A nanobody against the flagellar protein FliT

The starting design was a 119-residue nanobody directed at FliT from Cronobacter sakazakii. Every structure and binding outcome described here came from prediction, not measurement.

Target sequence: MNDFISSLNNWQALYALSNTMLSLANSGQWDELIEQEVKYVTLVEAIARNPIEPDNSVFQEKARELLTKVLANEAALKIKLQARMEELRVLIEQNGNQKSLVSAYGKLSGNVLMPNDFNQ

Starting nanobody: QWQLVESGGGLVQAGGSLRLSCTASGFFLFLVKIGWYRQTAGNEREWVAFITILGGPKYADSVKGRFTISRDNAKNTVYLQMNSLKPEDTAVYYCAAKLLFIFYRAYYWGQGTPVTVSS

Predicted complex (target, then binder):
Amino acid sequence: MNDFISSLNNWQALYALSNTMLSLANSGQWDELIEQEVKYVTLVEAIARNPIEPDNSVFQEKARELLTKVLANEAALKIKLQARMEELRVLIEQNGNQKSLVSAYGKLSGNVLMPNDFNQ
Amino acid sequence: QWQLVESGGGLVQAGGSLRLSCTASGFFLFLVKIGWYRQTAGNEREWVAFITILGGPKYADSVKGRFTISRDNAKNTVYLQMNSLKPEDTAVYYCAAKLLFIFYRAYYWGQGTPVTVSS
């Protein structure tokens, strides 16, 4: 059952998850970060399917506030992911394609956590 | 299920106007970057315009000043007002959307609505 309370809980959960993901990136816990991918996608899809009623201005304002916070965390996380990918690229060049480095690079490049633009 | 349905295409004389509509179902427009592409036979899709809740409309240079994109959140619909149409605007026009969440990669496309501008 999708209702107003469930939609707001999903927004709060997504914001909390985005903070956790950014914290994992900041502490270099890349494997743990990648493990959050399925949970992230599931929450985004739940939010997209549970719309905020157009005539409820209080909820629209709260949803817009949470959207802005989540997008800010995503922008910060994008920067950290890009920096990590570049770090791994350099290490691979220096170390002759060590198996552990190539695996780490592949995990990041192949996941939905890599940024994508609509009309780049 | 998330769907985009275009309407409003047709045949129009050069210098005329058309208004295209794109109605979303299964999600709200306030969550998406949404816009229009067009395609002529044998060519790749060309970006035309897009709009988000966070930023104002953006246009391809070839349509600036002639086309206006707008949104009606209550109707979950985006419009492309096309004025001063030229024969080179002839194409199939596609609505496309992507959720604003950076790490959600999926794109959604409408079926297309044909526009023909006769001289």

Numbering runs sequentially along each chain, not by an antibody scheme. The nanobody's CDR3 loop lay across the target's helices, with binder F101 among target W11, L14, V44, L67 and V70, and the backbone of binder I102 hydrogen-bonded to target E74. CDR1 covered target I47, A48, P51 and I52. Binder K33, Y37, A96, K98 and Y107 gathered around F118, near the target's C terminus. Each trial mutated the best design so far, called the parent sequence.

1. With I to V at position 53 in CDR2, predicted affinity was lost. The isoleucine had only grazed target R64, yet the valine variant could not be placed reliably on the target. So marginal a contact did not explain the result, and the parent sequence stayed.

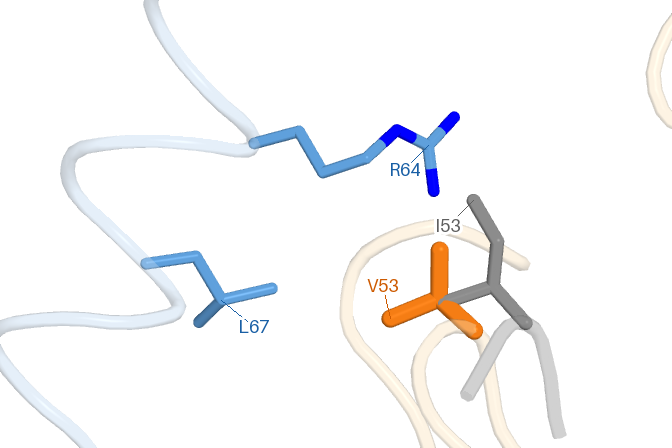
I to V at position 53 near target R64 and L67, with the old side chain gray, the new one orange and target residues blue. Throughout, dashed lines are the polar contacts of just the one model drawn; the text counts only contacts that most of the models share.

2. F to T at position 28, L to I at 31, K to D at 58 and I to M at 102, set against the parent sequence, were predicted to bind more strongly. In CDR1, T28 gave up target P51 and I52 for contact and a backbone-to-backbone hydrogen bond with A48. Binder I31 kept the same partners, D58 had no steady contact, and M102 retained the bond to target E74. Binder F30 newly reached target W11 and A63, suggesting better seating of CDR1, though no single mutation could be credited. All four were carried forward.

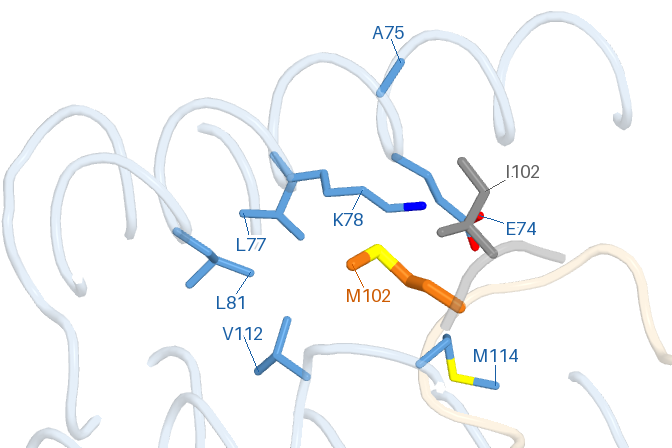
I to M at position 102, with target E74, L77, K78 and M114.

3. For T to W at position 28, L to I at 100, M to Y at 102 and R to E at 105, the computed result was a slight loss. Binder W28 reached target W11, P51 and I52, and binder Y102 added hydrogen bonds to target S109 and N111. Binder I100 traded target L67 for L71. However, the pose shifted, position 105 lost its bond to target G110, and binder F30 left target W11 and I52, perhaps offsetting the additions. None was kept.

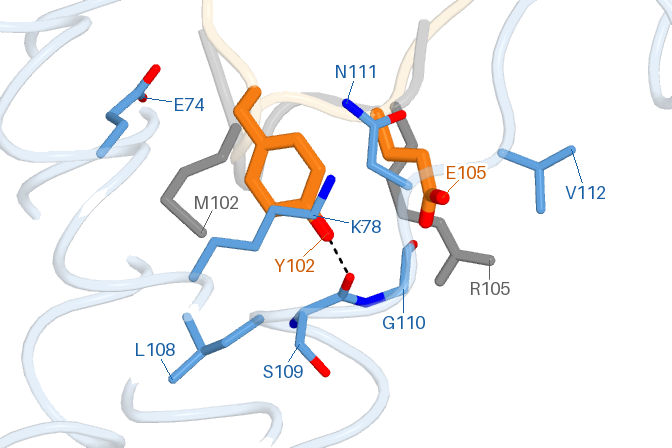
M to Y at position 102 and R to E at 105, with target E74, S109, G110 and N111.

4. M to L at position 102 was a loss for predicted binding. This CDR3 residue met target E74 as before, but binder K33 lost its salt bridge to target D117 while gaining hydrogen bonds, and binder Y37 lost its bond to target F118. The branched leucine may have seated the loop differently from the flexible methionine, which was retained.

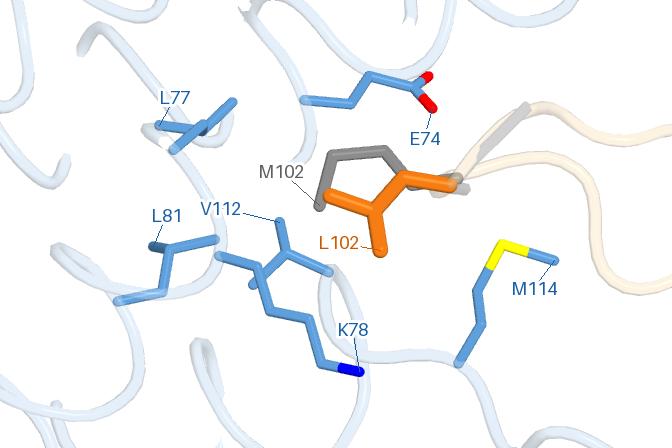
M to L at position 102, with target E74, L77 and M114.

5. As a result of G to Y at position 26, modelled affinity fell sharply. The CDR1 glycine had just brushed target A48 and R49, and the variant had no dependable pose. This spot may have lacked room for a ring, or needed glycine's backbone freedom. Glycine stayed.

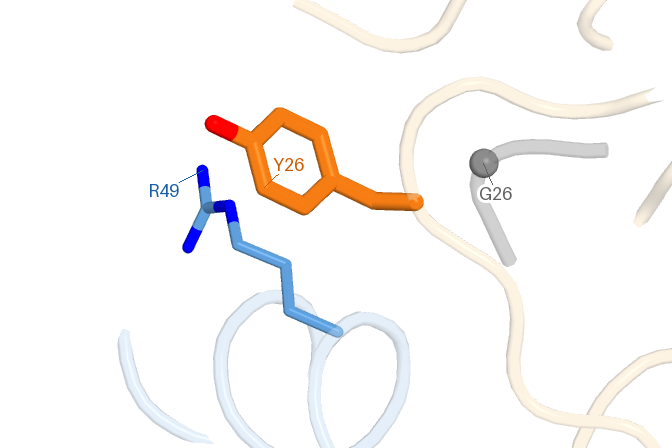
G to Y at position 26, beside target R49.

6. K to N at position 33, L to Y at 54, K to R at 98 and M to L at 102 were predicted to bind far more weakly than the parent sequence. Binder K33 had paired with target D117 and, like binder K98, flanked target F118, while binder L54 had rested against target R64 and L67. No convincing pose emerged, so losing the salt bridge was only one possible cause. The set was dropped.

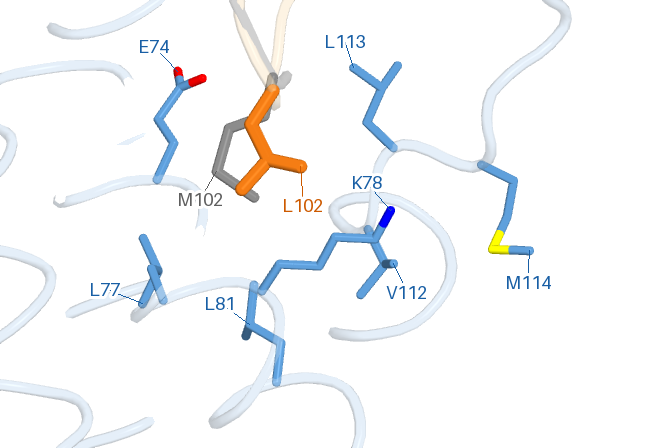
M to L at position 102, with target E74, L81 and L113.

7. When I to V at position 53 was examined on the current parent sequence, the result was a slight predicted gain. The isoleucine's backbone had hydrogen-bonded to target R64, whereas valine only skimmed R64 and L67, so the contacts offered no explanation. The same mutation had lost in trial 1, suggesting that its effect depended on the surrounding sequence. V53 was carried forward.

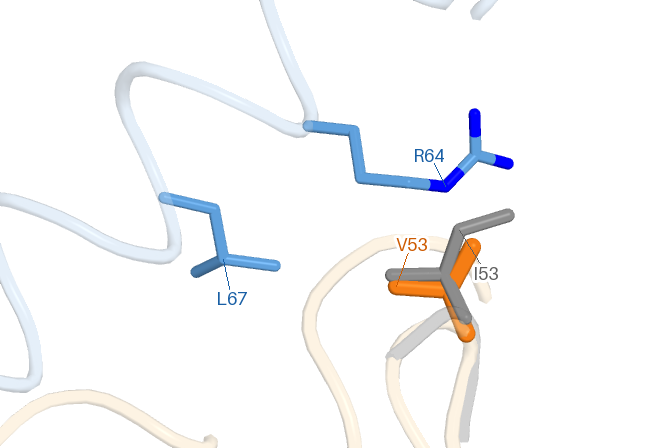
I to V at position 53, with target R64 and L67.

8. The combination of I to F at position 31, K to F at 98, M to F at 102 and Y to T at 107 was roughly binding-neutral in the prediction. In a shifted pose, binder F102 reached a broad nonpolar patch including target M21, L33, Y40 and L81. Binder F31 and F98 still met target W11 and F118 respectively, but binder T107 lost target N116 and F118, and binder F30 left target W11 and A63. Gains and losses plausibly cancelled, and the parent sequence stood.

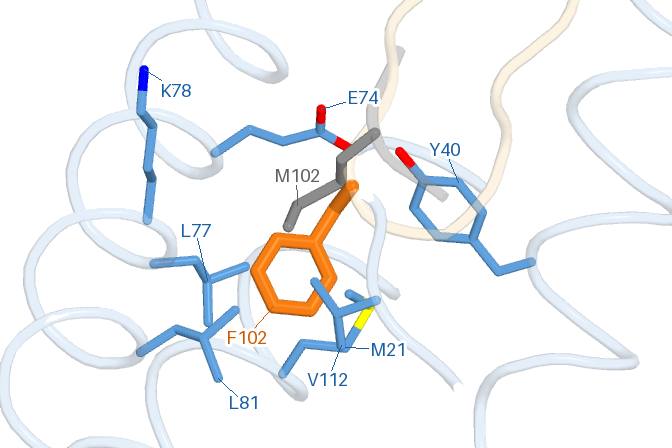
M to F at position 102, with target M21, Y40, L77 and L81.

9. With F to D at position 30, K to N at 33, I to M at 34 and M to D at 102, much of the predicted affinity was lost. Binder F30 had lain against target W11, I52, A63 and R64, and binder M102 against target E74, L77 and M114. Burying carboxylates is costly, especially near a glutamate, and asparagine could not preserve the salt bridge to target D117. Without a reliable pose these remained inferences, and nothing was kept.

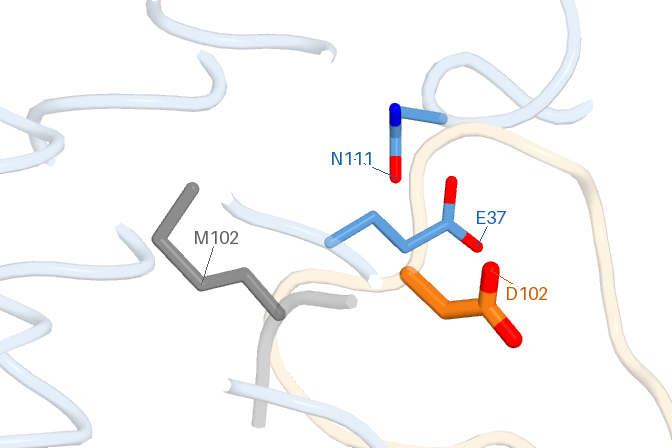
M to D at position 102, with the old binder laid onto the new pose near target E37 and N111.

10. Compared with the parent sequence, L to Y at position 54, L to A at 100, R to N at 105 and Y to E at 107 gave weaker computed binding. The short binder A100 no longer reached target L67 and L71, although binder Y54 touched both. Binder N105 formed hydrogen bonds to target N111 and N116, but binder E107 lost target N116 and F118, and may have been repelled by target D117. The set was discarded.

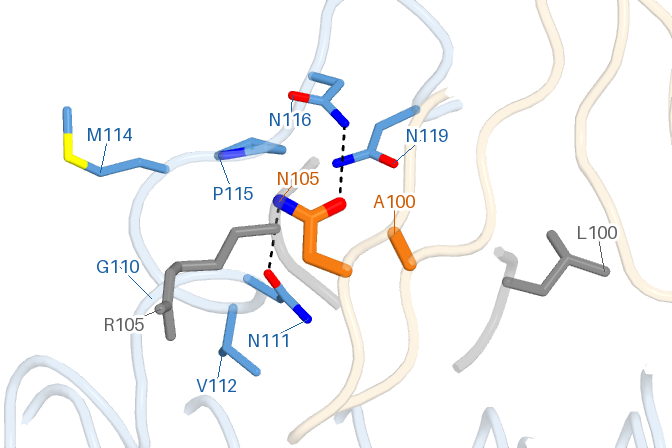
R to N at position 105 and L to A at 100, with target N111, M114, N116 and N119.

11. For I to F at position 31, F to L at 101, F to Y at 103 and Y to H at 107, the result was a large loss in predicted binding. Binder F101 had filled the hydrophobic site between the target's helices, and binder F103 had met target M21, E37, Y40 and V112. Leucine may have underfilled that site, but the variant had no trustworthy pose and the cause was not isolated. The parent sequence remained.

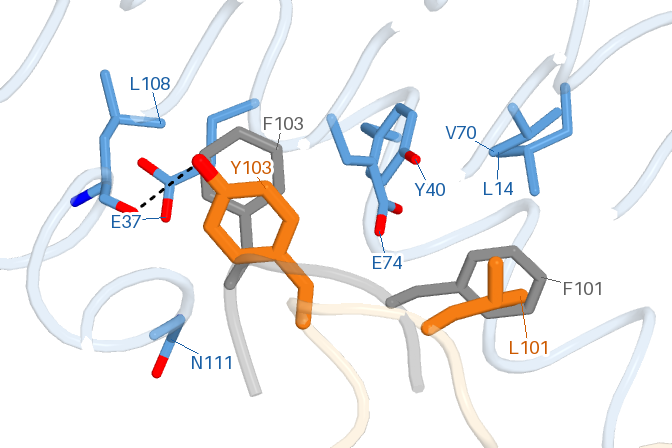
F to L at position 101 and F to Y at 103, with target L14, E37, Y40 and V70.

12. Together, L to S at position 99, Y to V at 104, R to N at 105 and Y to R at 107 were a gain for modelled binding. Binder R107 exchanged contacts with target N116 and F118 for a salt bridge to D117. Binder V104 still covered target V41 and V44 without the bond to E45, binder N105 stayed against target M114, and binder S99 replaced a leucine that had hardly engaged. The new charge pair was a plausible contributor, though never tested alone. All four CDR3 mutations were carried forward.

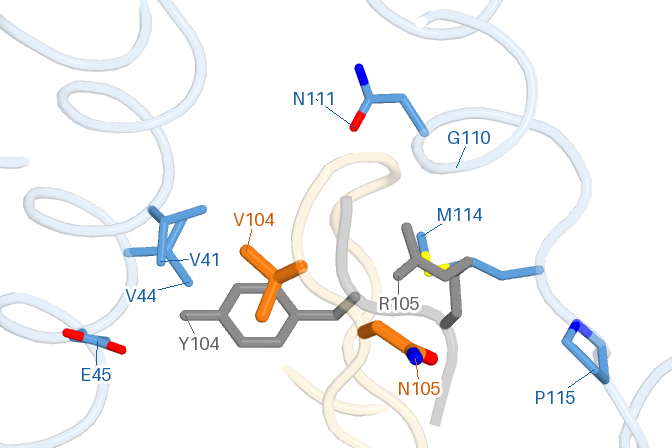
Y to V at position 104 and R to N at 105, with target V41, V44, E45 and M114.

13. As a result of I to M at position 34, predicted affinity dropped. Neither residue touched the target steadily, yet binder T28 lost target A48 and binder F30 lost target W11, while other contacts formed. Isoleucine may have supported CDR1 from within the fold, and it was retained.

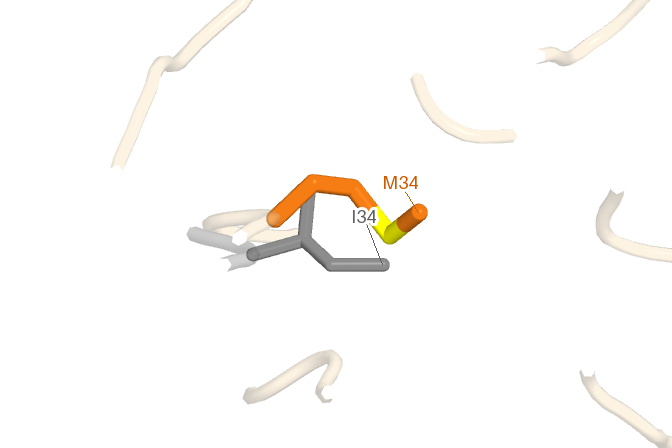
I to M at position 34, with no target residue close enough to draw.

14. K to I at position 33, A to M at 97, F to Y at 101 and M to R at 102 gave far weaker predicted binding than the parent sequence. Binder K33 had lain against target F118, which binder A97 had grazed. Tyrosine may have forced a hydroxyl into the nonpolar site of binder F101, and arginine may have been unwelcome near target K78, which the methionine had touched. The pose was too uncertain to tell, and the set was rejected.

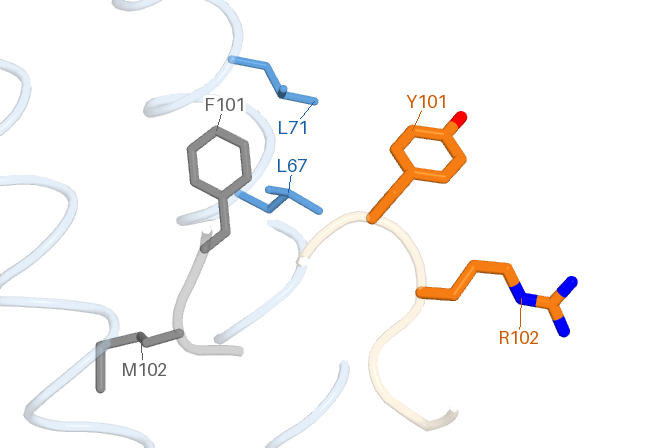
F to Y at position 101 and M to R at 102, with the old binder laid onto the new pose near target L67 and L71.

15. The combination of T to F at position 28, F to M at 30, L to I at 54 and R to K at 107 was a loss for computed binding. Binder F28 found target W11 and F59 but lost the backbone bond to A48. Binder M30 no longer reached target W11 or I52, and binder I54 traded target R64 and L67 for L71. Binder K107 lacked the salt bridge to target D117, hinting that arginine's reach mattered as well as its charge. None was kept.

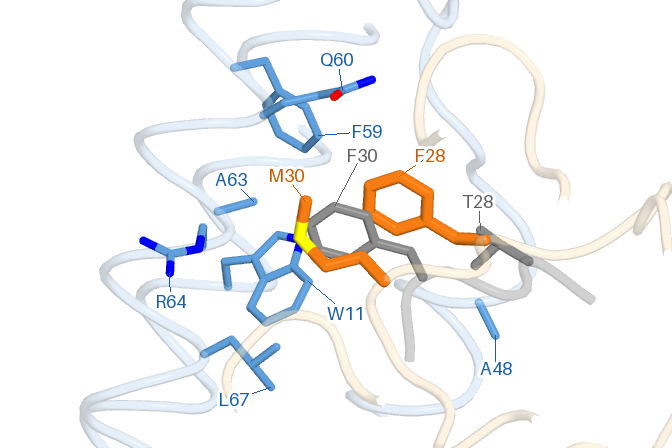
F to M at position 30 and T to F at 28, with target W11, A48, F59 and A63.

The best design was that of trial 12, which also carried the mutations of trials 2 and 7. It was predicted to bind far better than the starting design, with moderate confidence in its interface.

Final nanobody: QWQLVESGGGLVQAGGSLRLSCTASGFTLFIVKIGWYRQTAGNEREWVAFITVLGGPDYADSVKGRFTISRDNAKNTVYLQMNSLKPEDTAVYYCAAKSLFMFVNARYWGQGTPVTVSS

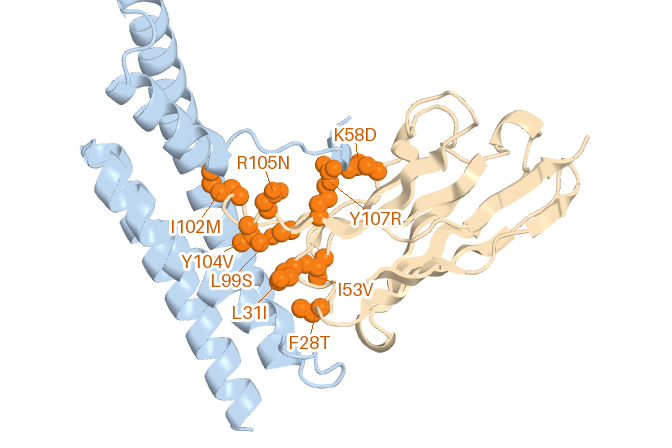
The final complex, with the target pale blue, the binder pale orange and side chains that differ from the start as orange spheres.

The predictions favored a hydrophobic CDR3 against the target's helices: phenylalanine at 101 among target W11, L14, V44, L67 and V70, phenylalanine at 103 by target M21 and Y40, and a nonpolar side chain at 104, where valine sufficed. At 102, whose backbone bonded to target E74, methionine was preferred to leucine. The favored CDR1 had a small threonine at 28 against target A48, with phenylalanine at 30 and isoleucine at 31 against target W11. Binder K33, Y37 and K98 surrounded target F118, and arginine at 107 paired with target D117. Most of these preferences rested on grouped mutations.

The predictions disfavored tyrosine at binder position 26 and methionine at 34, although both positions made little contact. They also went against every set that replaced binder K33 or F101, put a charge at 102, or placed an acid at 30 or 107.